# Side-chain replacements in a minibinder against the methyltransferase TrmO

A protein surface that mixes exposed strands, nonpolar patches and charged side chains poses an awkward chemical problem. A binder must cover the nonpolar groups while compensating any polar ones that it removes from water. Such a site on the tRNA (N6-threonylcarbamoyladenosine(37)-N6)-methyltransferase TrmO of a Spirochaetaceae bacterium was the target of a 94-residue minibinder. All structures and outcomes described here were computed, and remain unverified predictions.

Target sequence: MHSSGDRAADRRQPICFEQIGVVHSPFNSIEELPRQPWEAPDAEGVIELFARYEDGLHLIERRSWILVVSFLHRVRETGLRVVTHSGGEPIGVFGARTPYRPNPIAVSRVQLLARDGCCLRVRQLDLLNGTPVIDIKTYIDHRGHEQFAF

Starting binder: GKNVKLTREEVENMTLEEAKELARKFGAKLKPNGKYKIEIFRDGDRYMISLHEVTRDKEKGTINRRVYLFRVDFENGVQIELKLFDIKATLPKR

Backbone model:
Amino acid sequence: MHSSGDRAADRRQPICFEQIGVVHSPFNSIEELPRQPWEAPDAEGVIELFARYEDGLHLIERRSWILVVSFLHRVRETGLRVVTHSGGEPIGVFGARTPYRPNPIAVSRVQLLARDGCCLRVRQLDLLNGTPVIDIKTYIDHRGHEQFAF
Amino acid sequence: GKNVKLTREEVENMTLEEAKELARKFGAKLKPNGKYKIEIFRDGDRYMISLHEVTRDKEKGTINRRVYLFRVDFENGVQIELKLFDIKATLPKR
């Protein structure tokens, strides 16, 4: 006897994703993370997919760079404005790369060093250890160096 | 691999010290001053157990993590696979 039509018409229904893997990184806490990716350009990590997703990595080792899409599961505070390091007036979160956003999803460009089954060894990683992975995409530049990306 | 027998209950309830002992059975020489963490994920009849050995060098500004990744598969009897990764980061001194 709850309100009818609630599920059919409500555009605010949650969108659910499956975790496909986990990040292994040297960083245990937010305080250890580089503030900008270039502050730890040699930071290494392993992206480990669950075995059921391994076939999706077929031939990924042809790429030099990939995008890791992750959920920043430790974020508790969210908002629509953030103060930048330059100070001044807060800006909207969609114009910044802050984790403190409505859906704390990160898109991280990492160098792909090697594949070992379900495991991808990467560099330039700026994610906490234990971060859930929700997707991996190829990275291409418009100059054609990574032209085999889809 | 070693002939190590584990039950699903033992894997699901594996403690940090049990994970360290498992790593030793696979030949690991664990650092006395390392800080250790365990993570366990289940995907059907397969389990992913990771033992993380974390060390720091304050003089060099490095954070090192040795990751012992165990895959335990119960589908056709117990099979255990270990992969080892050394990962690190060096932070700028400022």

Each variant was made from, and compared with, the best design up to that point, called the parent.

## p.Arg56Ile + p.Lys88Tyr

For p.Arg56Ile + p.Lys88Tyr, binding was expected to be on par with that of the parent, which was retained. Binder Ile56 gave up the salt bridge to target Glu32, suggesting that this pairing was dispensable. Binder Tyr88 preserved the hydrogen bonds to target Glu44, which used the binder's backbone and so did not require lysine.

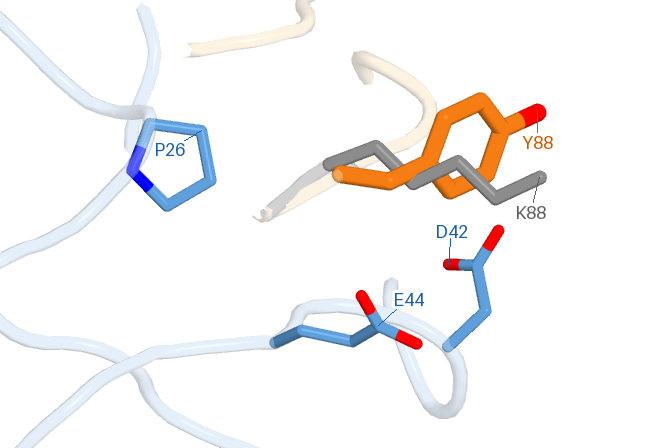
The p.Lys88Tyr replacement, with the old side chain gray, the new one orange, and target Pro26, Asp42 and Glu44 blue. The close-ups each come from a single predicted structure, whose polar contacts are dashed; the description keeps to bonds found in a majority of the models.

## p.Val67Gln + p.Lys88Arg

In simulations of the complex, p.Val67Gln + p.Lys88Arg was predicted to bind less favorably than the parent. Binder Gln67 added a hydrogen bond to target His24, and binder Arg88 added packing against target Glu44. However, binder His52 lost its hold on that histidine, so the glutamine may have displaced an existing interaction.

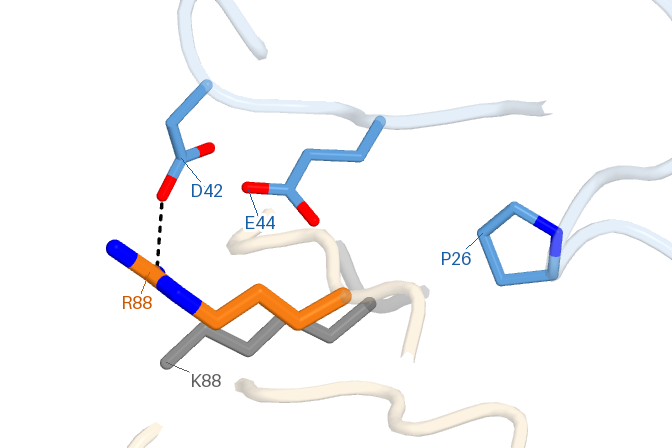
The p.Lys88Arg replacement beside target Pro26, Asp42 and Glu44.

## p.Met48Phe + p.Ile87Pro

The computed verdict on p.Met48Phe + p.Ile87Pro was a large loss, and the binder could not be placed reliably. In the parent, Met48 lay against target Glu48 and Phe50, while binder Ile87 covered target Ser25, Pro26, Glu44 and Gly45. Proline suits strands poorly and may have distorted the adjacent backbone pairing, although the rigid phenylalanine could also have contributed.

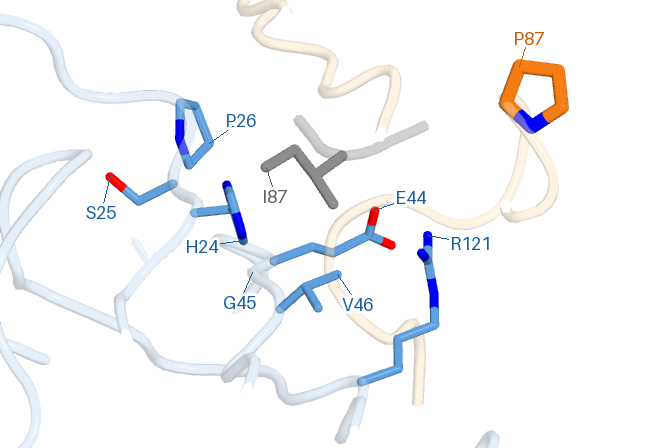
The p.Ile87Pro replacement, laid onto the parent's pose, with target Ser25, Pro26, Glu44 and Gly45.

## p.Ser50Asn + p.Val67Thr

Binding of p.Ser50Asn + p.Val67Thr was expected to be far weaker than the parent's, with no dependable arrangement of the complex. Binder Ser50 had grazed target His24, and binder Val67 had rested against it. Since threonine resembles valine in shape, added polarity near this ring was a plausible cause.

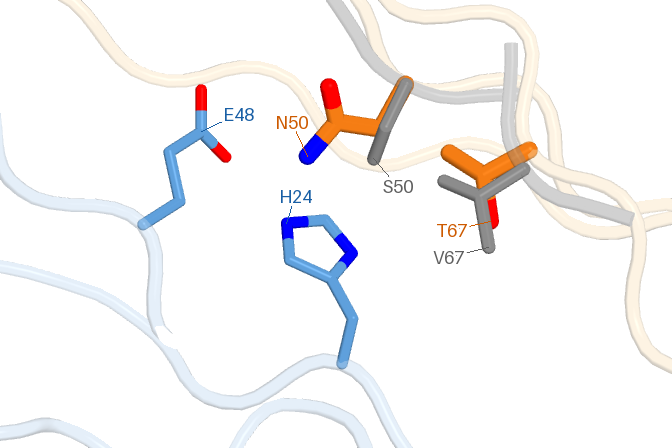
The p.Ser50Asn + p.Val67Thr replacements near target His24 and Glu48.

## p.Asp43Asn + p.His52Glu

In complex with the target, p.Asp43Asn + p.His52Glu was predicted to bind far less favorably than the parent. Binder Asn43 stayed against target Phe50 but lost the salt bridge to target Arg52. Binder Glu52 left target His24 and hydrogen-bonded to target Asn129, which lost its bond to binder Glu39. Two neighboring carboxylates may have been unfavorable there.

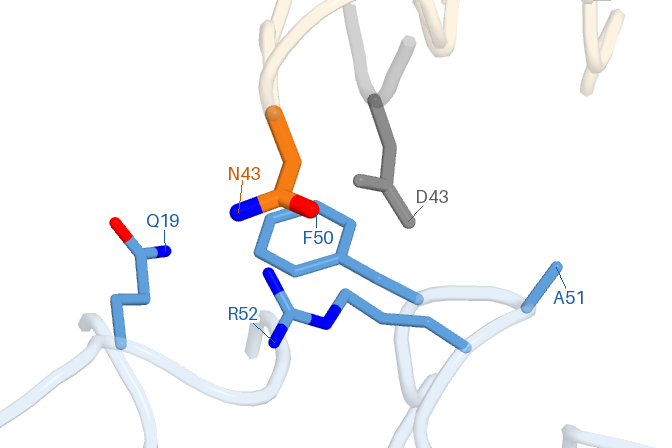
The p.Asp43Asn replacement with target Phe50, Ala51 and Arg52.

## p.Phe41Tyr + p.Leu69Ala

The prediction for p.Phe41Tyr + p.Leu69Ala was neutral, leaving the parent in place. Binder Tyr41 kept an aromatic ring against target Val22 and Phe50. Binder Ala69 surrendered leucine's packing on target His24 and Glu48, so bulk appeared inessential there, unless the tyrosine compensated.

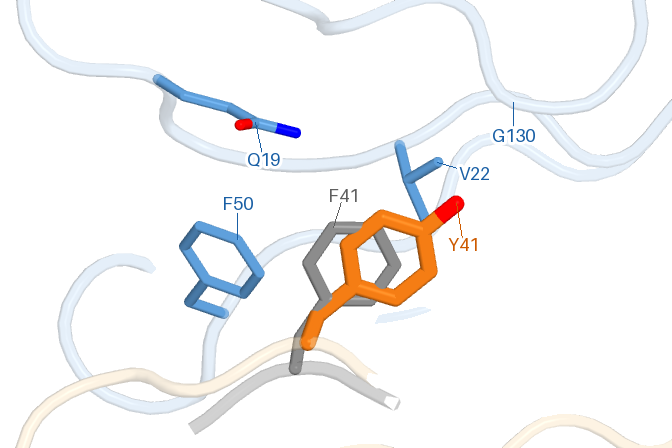
The p.Phe41Tyr replacement with target Gln19, Val22, Phe50 and Gly130.

## p.Met48Trp + p.Arg71Lys

For p.Met48Trp + p.Arg71Lys, binding was expected to be much weaker than the parent's. Binder Lys71 kept the salt bridge to target Glu48 but lost arginine's contact with target Cys118 and its hydrogen bond to the target Leu49 backbone. Binder Trp48 hydrogen-bonded to target Glu48, yet contacts with target Ala51 and His24 were lost elsewhere. The bulky indole, the missing guanidinium or both may have spoiled the fit.

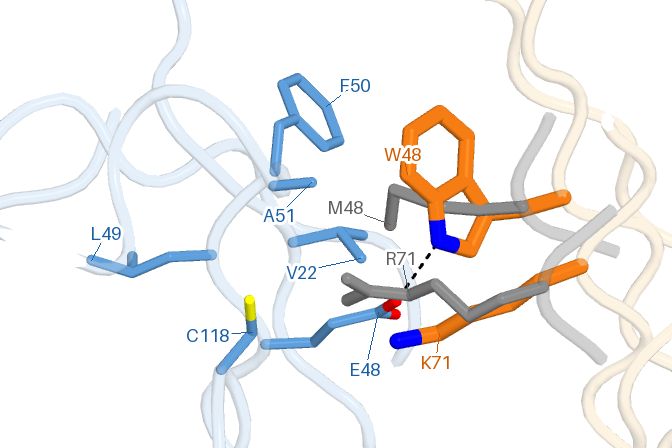
The p.Met48Trp + p.Arg71Lys replacements with target Glu48, Leu49, Phe50 and Cys118.

## p.Ile87Ser + p.Pro92Tyr

In simulation, p.Ile87Ser + p.Pro92Tyr was predicted to bind much less favorably than the parent. Binder Ser87 still met target Glu44 but no longer covered target Ser25, Pro26 or Gly45, and the binder shifted. Binder position 92 only skimmed target Glu39 before and after, making lost nonpolar packing the likelier, though unproven, explanation.

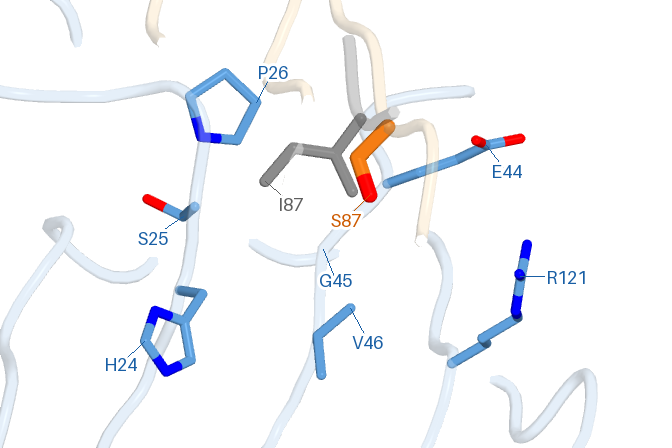
The p.Ile87Ser replacement with target Ser25, Pro26, Glu44 and Gly45.

## p.Glu39Gln + p.Asp86Tyr

The computed verdict on p.Glu39Gln + p.Asp86Tyr was a gain, and this variant became the parent. Both new residues made only glancing contacts, giving up hydrogen bonds to target Asn129 and Arg121, respectively. Binder Arg65 gained contacts with target Ser25 and the target Pro26 backbone. These changes did not clearly explain the result, although removing two negative charges may have suited a site rich in acidic residues.

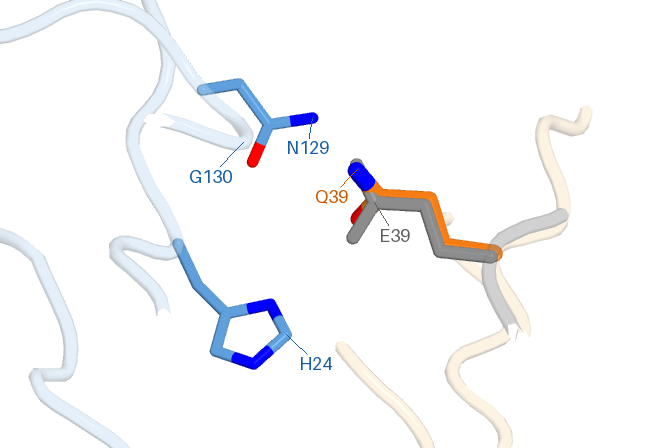
The p.Glu39Gln replacement near target His24, Asn129 and Gly130.

## p.Ile87Leu + p.Leu91Ile

Binding of p.Ile87Leu + p.Leu91Ile was expected to be far weaker than the new parent's. Binder Leu87 reached target His24 but did not cover target Pro26, while binder Ile91 lost leucine's packing against target Phe27 and Glu32. Both replacements preserved size and hydrophobicity, which implied that branching mattered at one or both positions.

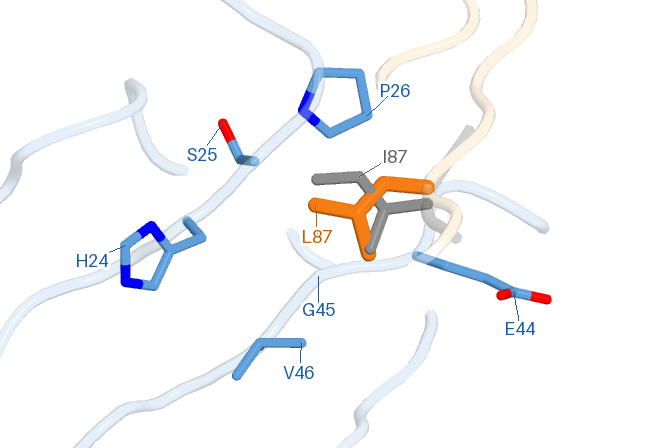
The p.Ile87Leu replacement with target His24, Ser25, Pro26 and Glu44.

## p.Phe41Asn + p.Arg71Phe

In the modelled complex, p.Phe41Asn + p.Arg71Phe was predicted to bind less favorably than the parent. Binder Asn41 only brushed target Val22 and Phe50, which the ring had covered. Binder Phe71 still met target Cys118 but could not reproduce arginine's polar bonds to target Glu48 and Leu49. Either chemical mismatch could have been responsible.

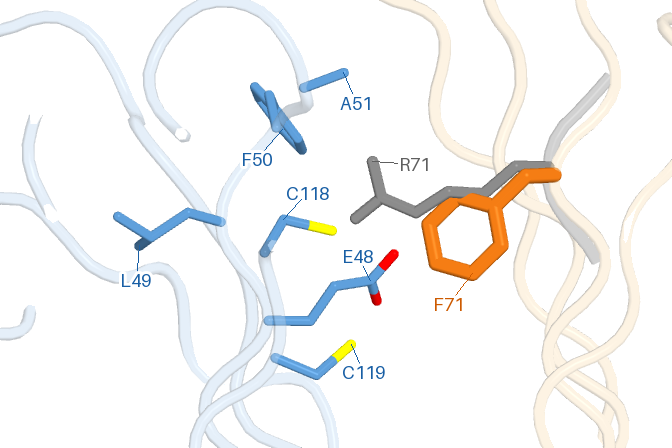
The p.Arg71Phe replacement with target Glu48, Leu49 and Cys118.

## p.Ile63Met + p.Leu69Gln

The prediction for p.Ile63Met + p.Leu69Gln was a large loss, without a credible binding geometry. Binder Ile63 had contacted target Pro26, and binder Leu69 had lain against target His24 and Glu48. Given the earlier tolerance of alanine, glutamine's polarity seemed more suspect than the loss of leucine, though methionine could not be excluded.

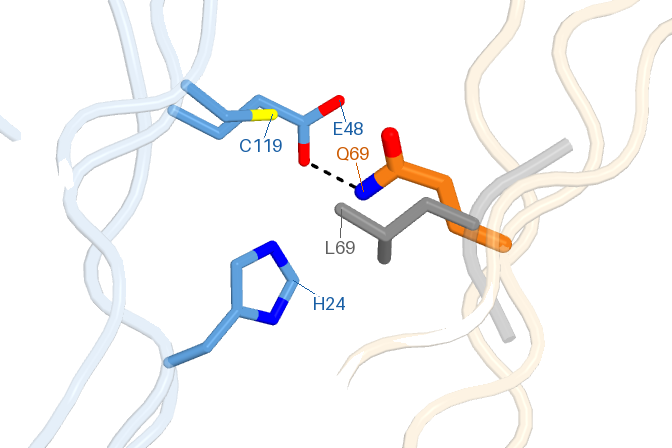
The p.Leu69Gln replacement near target His24, Glu48 and Cys119.

## p.Leu69Lys + p.Pro92Tyr

For p.Leu69Lys + p.Pro92Tyr, much weaker binding than the parent's was expected, and the binder's placement was uncertain. Despite nearby target Glu48, partly burying a charge at binder position 69 may have been costly. Binder Pro92, which rested on target Pro34 in this parent, might also have mattered.

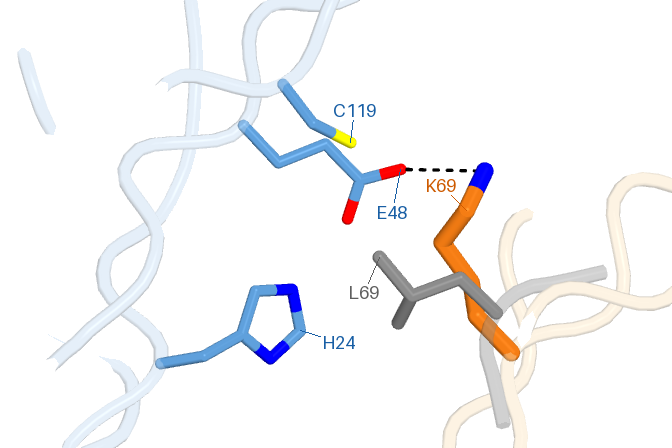
The p.Leu69Lys replacement near target His24, Glu48 and Cys119.

## p.Arg65Met + p.Arg94Lys

In simulation, p.Arg65Met + p.Arg94Lys was predicted to bind about as favorably as the parent, which was kept. Binder Met65 preserved packing on target Ser25 and Pro26 without arginine's hydrogen bonds to their backbones or to target Asn28. Binder Lys94 lost the bond to the target Glu31 backbone. These polar contacts apparently added little, or were offset by new ones to target Asn129.

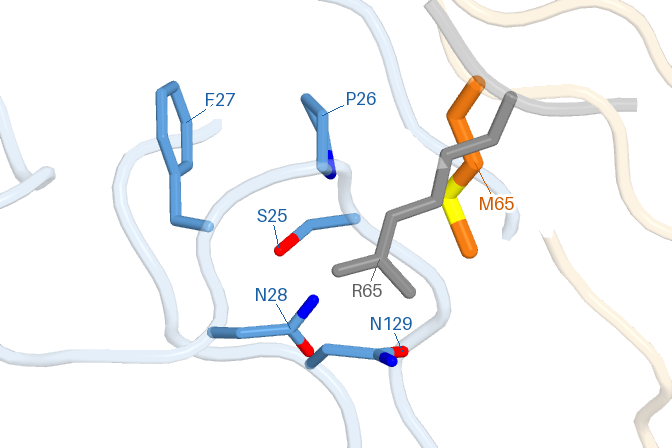
The p.Arg65Met replacement with target Ser25, Pro26, Asn28 and Asn129.

## p.Asp43His + p.His52Phe

The computed verdict on p.Asp43His + p.His52Phe was a gain, and both replacements were carried forward. Binder His43 remained against target Phe50 without the salt bridge to target Arg52, while binder Phe52 left target His24 to lie against target Asn28 and Asn129. The binder shifted, and its Arg46 paired with target Glu48. The p.Asp43Asn + p.His52Glu variant had lost the same salt bridge, hinting that a neutral ring suited binder position 52 better than a carboxylate, although neither replacement was tested alone.

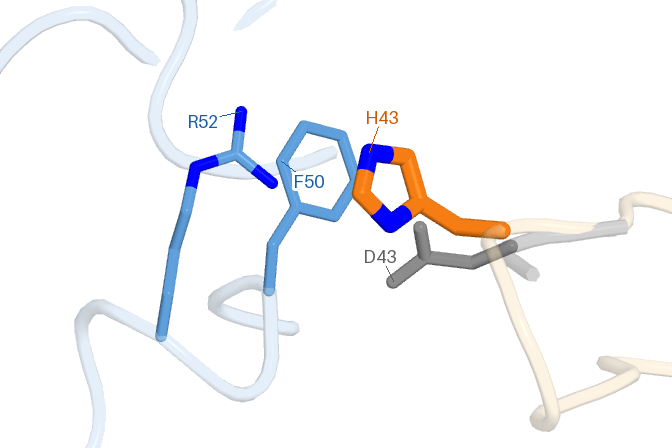
The p.Asp43His replacement with target Phe50 and Arg52, the old binder laid onto the new pose.

## p.Met48Asp + p.Ala89Leu

Binding of p.Met48Asp + p.Ala89Leu was expected to be far weaker than the parent's, and no reliable complex emerged. Binder Met48 had contacted target His24 and Glu48, where aspartate risked charge repulsion. Binder Ala89 had fitted against target Pro26, Phe27 and Ala43, where leucine may have been too large.

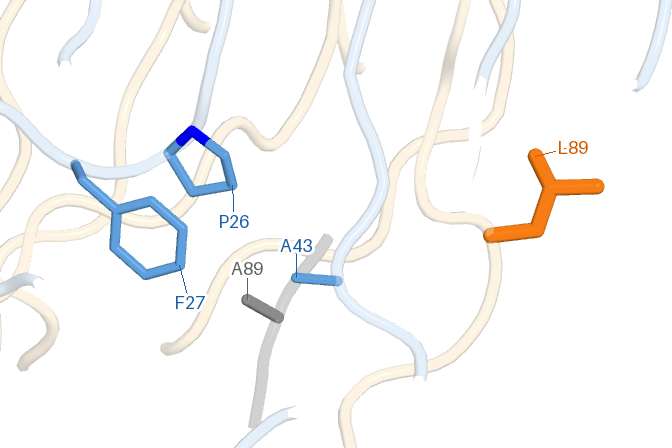
The p.Ala89Leu replacement, laid onto the parent's pose, with target Pro26, Phe27 and Ala43.

## The resulting design

The best design carried p.Glu39Gln + p.Asp43His + p.His52Phe + p.Asp86Tyr. It was predicted to bind far more favorably than the starting binder, through a confidently modelled interface.

Final sequence: GKNVKLTREEVENMTLEEAKELARKFGAKLKPNGKYKIQIFRHGDRYMISLFEVTRDKEKGTINRRVYLFRVDFENGVQIELKLFYIKATLPKR

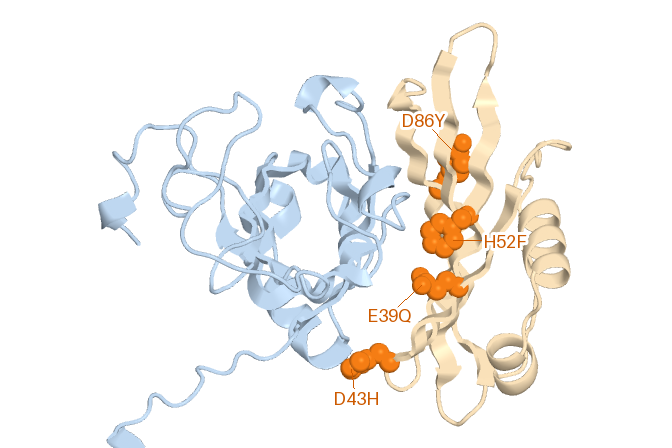
The whole final complex, with the target pale blue, the binder pale orange and side chains that differ from the start as orange spheres.

## What the target asked of a binder

Because replacements came in pairs, preferences at single positions remained inferences. The predictions favored a binder whose fourth strand paired with target Glu44 through the backbone of residue 88, flanked by closely fitted nonpolar side chains. Binder Ile87 lay over target Ser25 and Gly45, and the binder's small Ala89 and larger Leu91 met target Phe27. Every variant that altered binder Ile87 fared far worse, even with leucine.

Across the other strands, the predictions favored an aromatic ring at binder position 41 against target Val22, flexible methionine at 48, and nonpolar residues at 67 and 69 near target Pro26 and His24. They also favored keeping binder Arg71, which finally paired with target Asp116.

Both predicted gains removed acidic binder residues, at positions 39 and 86 and then at 43, the latter together with the introduction of phenylalanine at 52. The changes to avoid in the binder appeared to be carboxylates at 48 or 52, aromatic bulk at 48, polar side chains at 67 or 69, and any reshaping of the nonpolar residues at 87, 89 and 91.